A tryptophan, the only one in the target, sat on a strand in the middle of the binding site, with charged side chains along the same strand and on the helices beside it. The target was a plasmid stabilization protein from Bacteroidota, and the binder was a 94-residue minibinder.

Target sequence: MVKKKLPEIRWAQSAETSLRKAYQHIKETSVVNAENVKKTIIGMIDKLPENPQRYAVDKFKRNNPGNYRAFEKYNYRIAYKHTDKEIHILRIRHVRQEPLEY

Starting binder sequence: LKELYDQMLQARQQPNVTPNDFTTVYINYFIENGEDGGDEDYDYDEDDPEASLAAALSGGTPEQRRRRLRRFRFRLEMRSRLMYFKSQYELANQ

Predicted structure:
């Protein structure tokens, strides 16, 4: 039986840095909440390879061919690109920040 | 970065480990242990590491450049460990 190969997750540096900054900021008030936010967002990302099309097409992506998508959790918007081989986590922004197209 | 390597070894011993399990170890480690830059204006681009290095060396005080270069090397080393374990997993399962 041939094993099904799922797309591999790759993180952009800016997305890593943004999640770290969010984690450290929340941790200043509550270590428990910071851990919950980290675990939940990473957990949602870890599920993407099984269903990359789970979330809506990203409205902030210019000329989107249909494989740039995003979800929101804890007032953060997580944008990703998916192909047959890869889930690329592109950016994580707080929803109250000025929206930027990319 | 010995701690990241040890965590990757522990993950590899789990049954049904996948390459994405190593990515999860990597990102948890970075979020907890990564270095903050106080006036960070550069991005590391995995697809263009030469541009990322050039950005790390551009402008600012010598101290700012040293911090950016240290962050660049730290990221590069972490990504290298991630890629090592992912490739080792694929070889072990062939």
């Amino acid at each position: 039986m041939v094993k099904k190969k799922l797309p591999e997750i790759r993180w952009a540096q800016s997305a890593e840095t943004s999640l770290r900054k969010a984690y450290q900021h929340i941790k200043e008030t509550s270590v428990v909440n910071a851990e919950n936010v980290k675990k939940t967002i990473i957990g949602m990302i870890d599920k993407l390879p099984e269903n990359p099309q789970r979330y809506a097409v990203d409205k902030f992506k210019r000329n989107n061919p249909g494989n740039y998508r995003a979800f929101e959790k804890y007032n953060y918007r997580i944008a990703y690109k998916h192909t047959d081989k890869e889930i690329h986590i592109l950016r994580i922004r707080h929803v109250r920040q000025e929206p930027l197209e990319y | 970065l010995k701690e990241l390597y040890d965590q990757m070894l522990q993950a590899r011993q789990q049954p049904n480990v996948t390459p994405n399990d190593f990515t999860t170890v990597y990102i948890n480690y970075f979020i907890e242990n990564g270095e903050d830059g106080g006036d960070e204006d550069y991005d590391y681009d995995e697809d263009d590491p030469e541009a990322s290095l050039a950005a790390a060396l551009s402008g600012g005080t010598p101290e700012q450049r040293r911090r950016r270069l240290r962050r660049f090397r730290f990221r590069l080393e972490m990504r290298s460990r991630l890629m090592y374990f992912k490739s080792q997993y694929e070889l072990a399962n062939q």

In the starting design, the binder's second helix lay across that tryptophan, W11, while a loop and the fourth helix supplied mostly polar contacts. Each step made one or two replacements in the binder and was compared with the best design so far. All structures and effects on binding were computed, so they are plausible estimates rather than measurements.

## Step 1: E90Y

For E90Y, the predicted direction of binding was upward. The old glutamate, in the binder's fourth helix, had placed a negative charge near the target's E8. Tyrosine rested against E8 and hydrogen-bonded to it, probably turning a repulsion into an attraction. The replacement was carried forward.

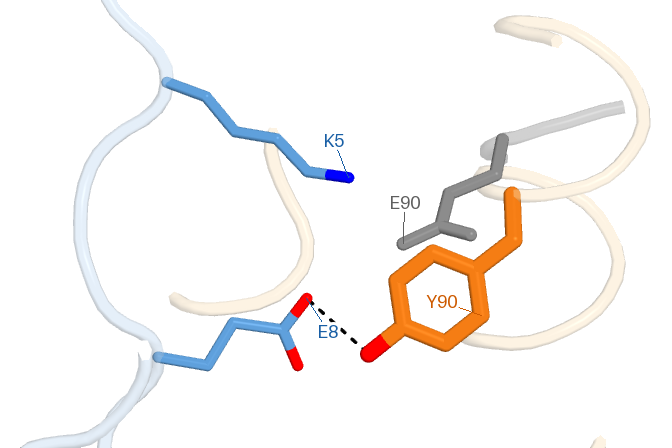
E90Y near the target's K5 and E8, with the old side chain in gray, the new one in orange and target residues in blue. Here and below, any dashes link polar atoms that lie close in one sampled model; the text counts only contacts that most of the models share.

## Step 2: E35D

For the E35D variant, binding was expected to be on par with that of the best design so far. This binder loop position only grazed the target's R20 with either acid, so shortening it apparently mattered little. The binder kept E35.

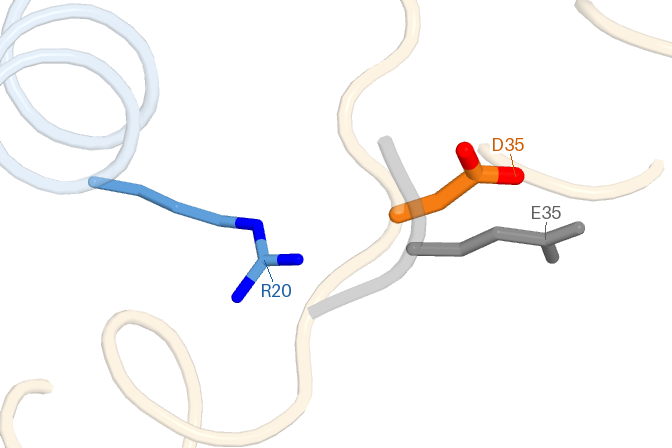
E35D beside the target's R20.

## Step 3: I27V

Introduced into the binder, I27V left the predicted affinity conserved. Isoleucine in the second helix had touched the target's W11, E16 and I42, whereas the smaller valine reached only W11. The binder's Y26 and R79 also lost their bonds to target E16. The contacts did not explain why these losses were tolerated, and I27 stayed.

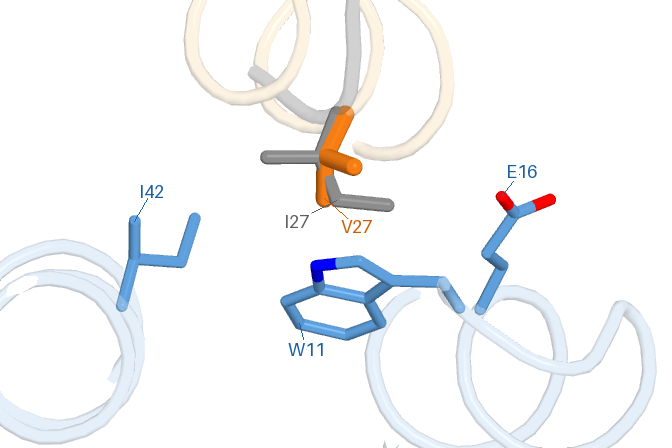
I27V among the target's W11, E16 and I42.

## Step 4: F30L

Relative to the best design so far, F30L made the modelled interaction neither stronger nor weaker. The phenylalanine, one helical turn beyond binder I27, had lain against the target's E16 and R20. Leucine retained only E16, suggesting that an aromatic ring was not essential here. The replacement was not adopted.

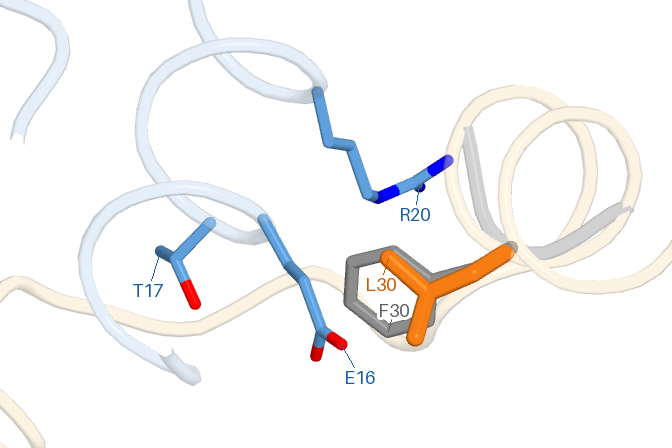
F30L with the target's E16, T17 and R20.

## Step 5: D36G and A51S

With D36G and A51S, predicted binding held steady. In the binder's loop, D36 had formed a salt bridge with the target's R20. Glycine bonded to R20 through its backbone instead, while binder G34 lost a similar bond. Position 51, in the third helix, had no lasting target contact before or after. Neither replacement was kept.

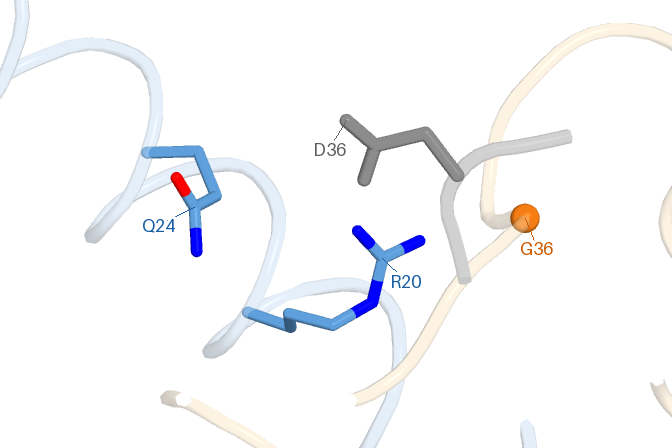
D36G near the target's R20 and Q24.

## Step 6: Y26R and Y89W

Y26R and Y89W together moved predicted binding upward. In the second helix, tyrosine had touched and hydrogen-bonded to the target's E16. Arginine met that acid with a salt bridge, while binder R79 lost its own bridge to E16 and binder F30 gained contact with target T17. Position 89, in the fourth helix, made no regular target contact with either ring.

Charge pairing was a plausible reason for the gain, but neither replacement was tested alone. Both were carried forward.

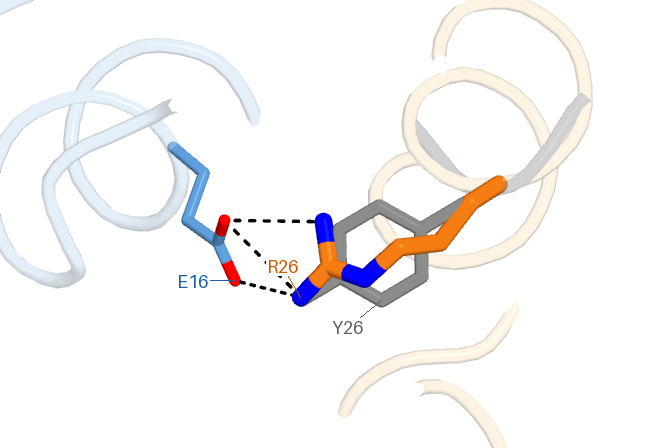
Y26R facing the target's E16.

## Step 7: N20L and R26E

For the variant with N20L and R26E, expected binding was far weaker than that of the best design so far, and the binder could not be placed reliably. Its N20, in the second helix, had hydrogen-bonded to the backbone of target P7 and I9, which a leucine side chain cannot do. Glutamate at position 26 would have faced target E16 with a like charge. Either change could have been responsible, and both were dropped.

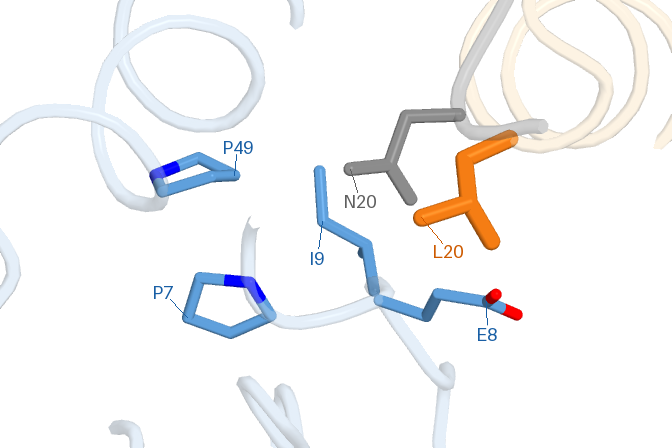
N20L laid onto the earlier design's pose, with the target's P7, E8, I9 and P49.

## Step 8: I31M and D41Q

Introducing I31M and D41Q conserved the computed affinity. In the second helix, methionine nestled against the target's L19, R20, Y23 and K38 as isoleucine had. Arginine and lysine have long hydrocarbon stems, so such a patch can suit a nonpolar partner. In the loop, D41 had merely brushed target Q13 and T17, and glutamine found no stable partner. A few contacts shifted elsewhere, and neither replacement was retained.

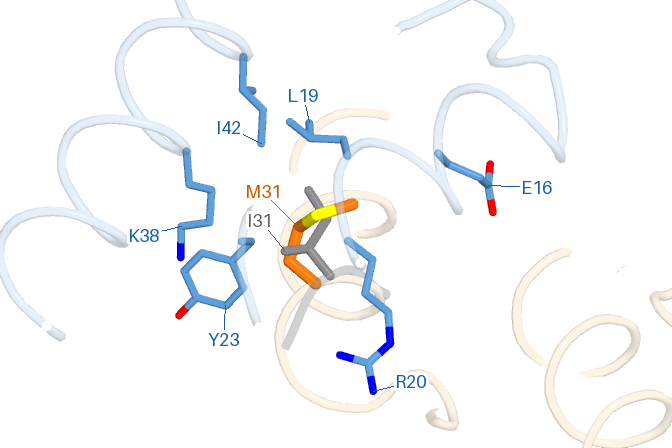
I31M among the target's L19, R20, Y23 and K38.

## Step 9: E40D

Relative to the best design so far, E40D made the predicted interaction stronger. Neither acid at this loop position held a contact with the target, and binder F30 lost touch with target T17, so the contacts did not explain the gain. An effect on the loop's shape was one possibility. D40 was carried forward.

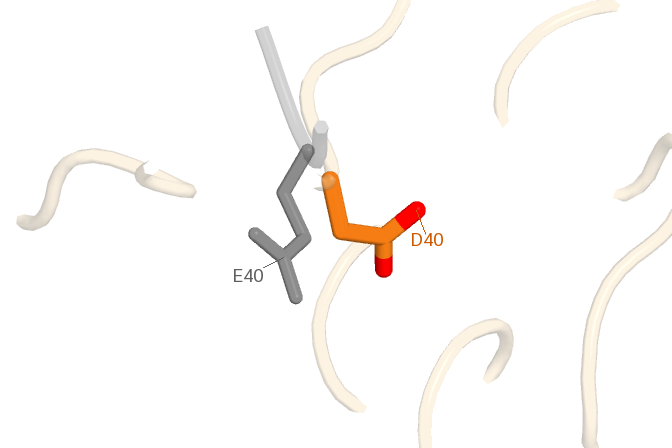
E40D, with no target residue close enough to be drawn.

## Step 10: K86L

With K86L, predicted binding weakened sharply. Lysine in the fourth helix had formed a salt bridge with the target's E8, whereas the shorter, uncharged leucine did not engage the target. The binder's T23, G34 and D36 also lost contacts, although its I31 gained one with target I42. The bridge may therefore have helped to seat the whole binder, and K86 stayed.

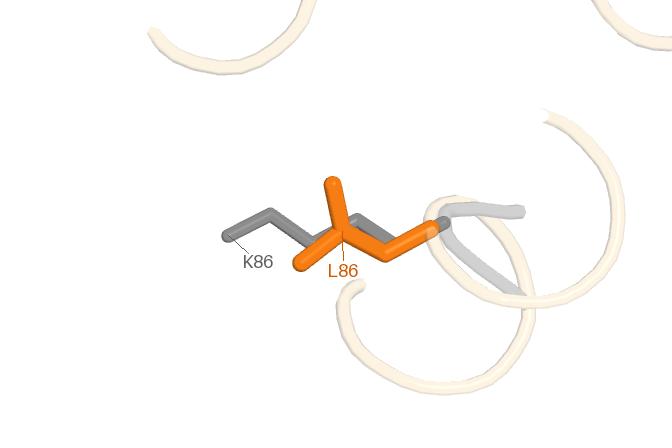
K86L, with the old binder laid onto the new pose and no target residue close enough to be drawn.

## Step 11: N20W and K86F

For N20W with K86F, the predicted direction of binding was steeply downward, and no trustworthy arrangement of the complex emerged. Tryptophan was probably too bulky for the place where asparagine met the target's backbone, and phenylalanine could not form lysine's salt bridge to target E8. Their effects could not be separated, and both were discarded.

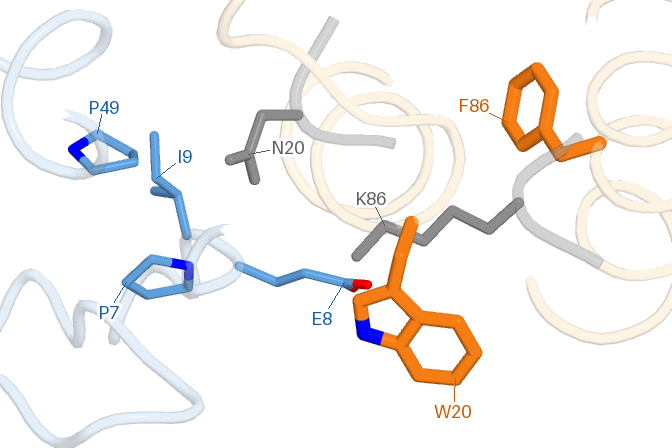
N20W and K86F laid onto the earlier design's pose, with the target's P7, E8, I9 and P49.

## Step 12: R26Y and D36G

The variant with R26Y and D36G was expected to bind more weakly than the best design so far. Tyrosine traded the salt bridge to target E16 for a hydrogen bond and packing. Glycine traded the bridge to target R20 for a backbone hydrogen bond and lost contact with target K21.

Because D36G had been tolerated in step 5, suspicion fell on the loss of arginine, though the surrounding sequence had changed since then. The binder kept R26 and D36.

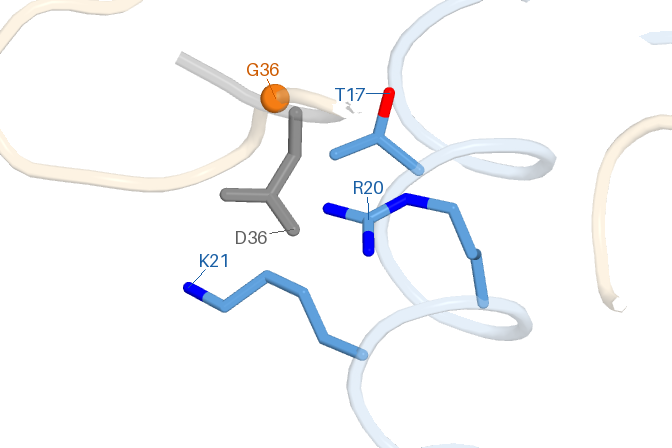
D36G with the target's T17, R20 and K21.

## Step 13: I31T

Introduced into the binder, I31T severely compromised the predicted affinity and left the binder's placement uncertain. Isoleucine had covered the target's L19, R20, Y23 and K38. Threonine is smaller and carries a hydroxyl that is costly to bury. Since methionine had been tolerated, the patch seemed to need nonpolar bulk more than one exact shape. I31 was retained.

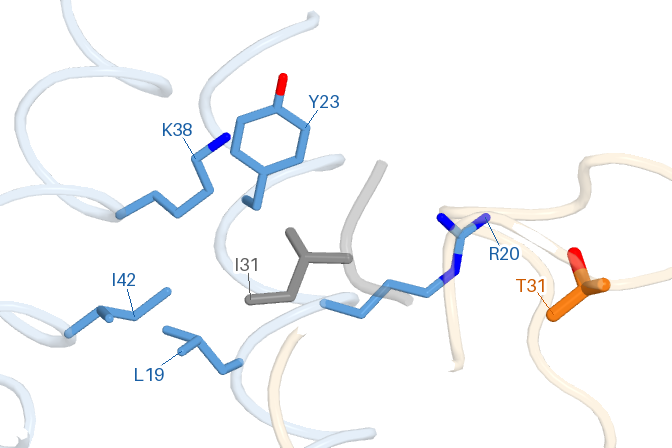
I31T laid onto the earlier design's pose, with the target's L19, R20, Y23, K38 and I42.

## Step 14: F30I and R75S

Relative to the best design so far, F30I and R75S made the modelled interaction weaker. Isoleucine stayed against target E16 but lost R20. In the fourth helix, R75 had leaned on target Q13, paired with E16 and hydrogen-bonded to T17, while serine managed only a hydrogen bond to Q13.

Leucine at position 30 had lost the same R20 contact without penalty, which pointed toward R75S. However, isoleucine suits a helix less well than leucine and could also have contributed. Neither was kept.

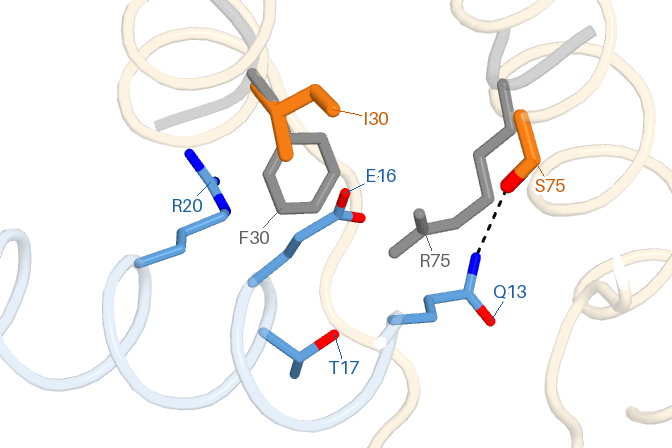
F30I and R75S with the target's Q13, E16, T17 and R20.

## Step 15: N20Y

With N20Y, predicted binding weakened greatly. Tyrosine touched more of the target than asparagine had, spreading over L6, P7, E8, I9 and P49. Yet its hydrogen bonds went to the backbone of L6 and P7 instead of P7 and I9, and binder P19 came away from target E8. The added surface apparently could not replace a small amide's fit against the strand, so N20 stayed.

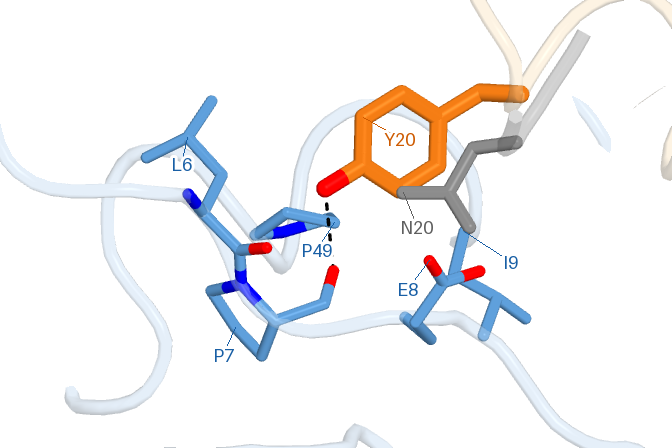
N20Y with the target's L6, P7, E8, I9 and P49.

## Step 16: Y90R

Y90R moved predicted binding in neither direction. Arginine formed a salt bridge with target E8 in place of tyrosine's hydrogen bond and packing. That both served equally suggested that the gain in step 1 came from replacing a like charge with a compatible partner. Y90 remained.

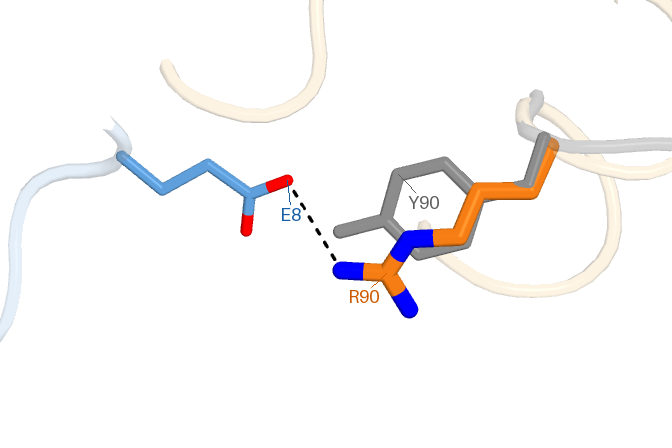
Y90R beside the target's E8.

## The resulting design

The best design overall carried Y26R, E40D, Y89W and E90Y. It was predicted to bind far better than the starting design, with a confidently modelled interface.

Final binder sequence: LKELYDQMLQARQQPNVTPNDFTTVRINYFIENGEDGGDDDYDYDEDDPEASLAAALSGGTPEQRRRRLRRFRFRLEMRSRLMYFKSQWYLANQ

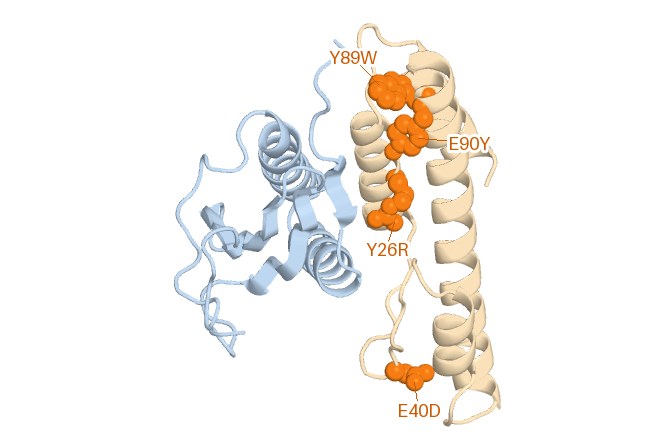
The whole final complex, with the target in pale blue, the binder in pale orange and the side chains that differ from the start as orange spheres.

## What the target wanted

The predictions pointed most clearly to three binder positions. They favored asparagine at 20, bonded to the backbone of target P7 and I9, and lysine at 86, paired with target E8. At 31 they favored a sizeable nonpolar side chain, isoleucine or methionine, over the patch around target L19 and Y23.

They also favored complementary partners for the target's acids: tyrosine or arginine at binder position 90 for E8 and, on the weaker evidence of paired replacements, arginines at 26 and 75 for E16. Binder positions 27 and 30 tolerated somewhat smaller nonpolar residues, and aspartate was preferred at 40 for no visible reason. The choices to avoid were a bulky ring at 20, a small polar residue at 31, a nonpolar residue at 86 and an acid facing the target's E8.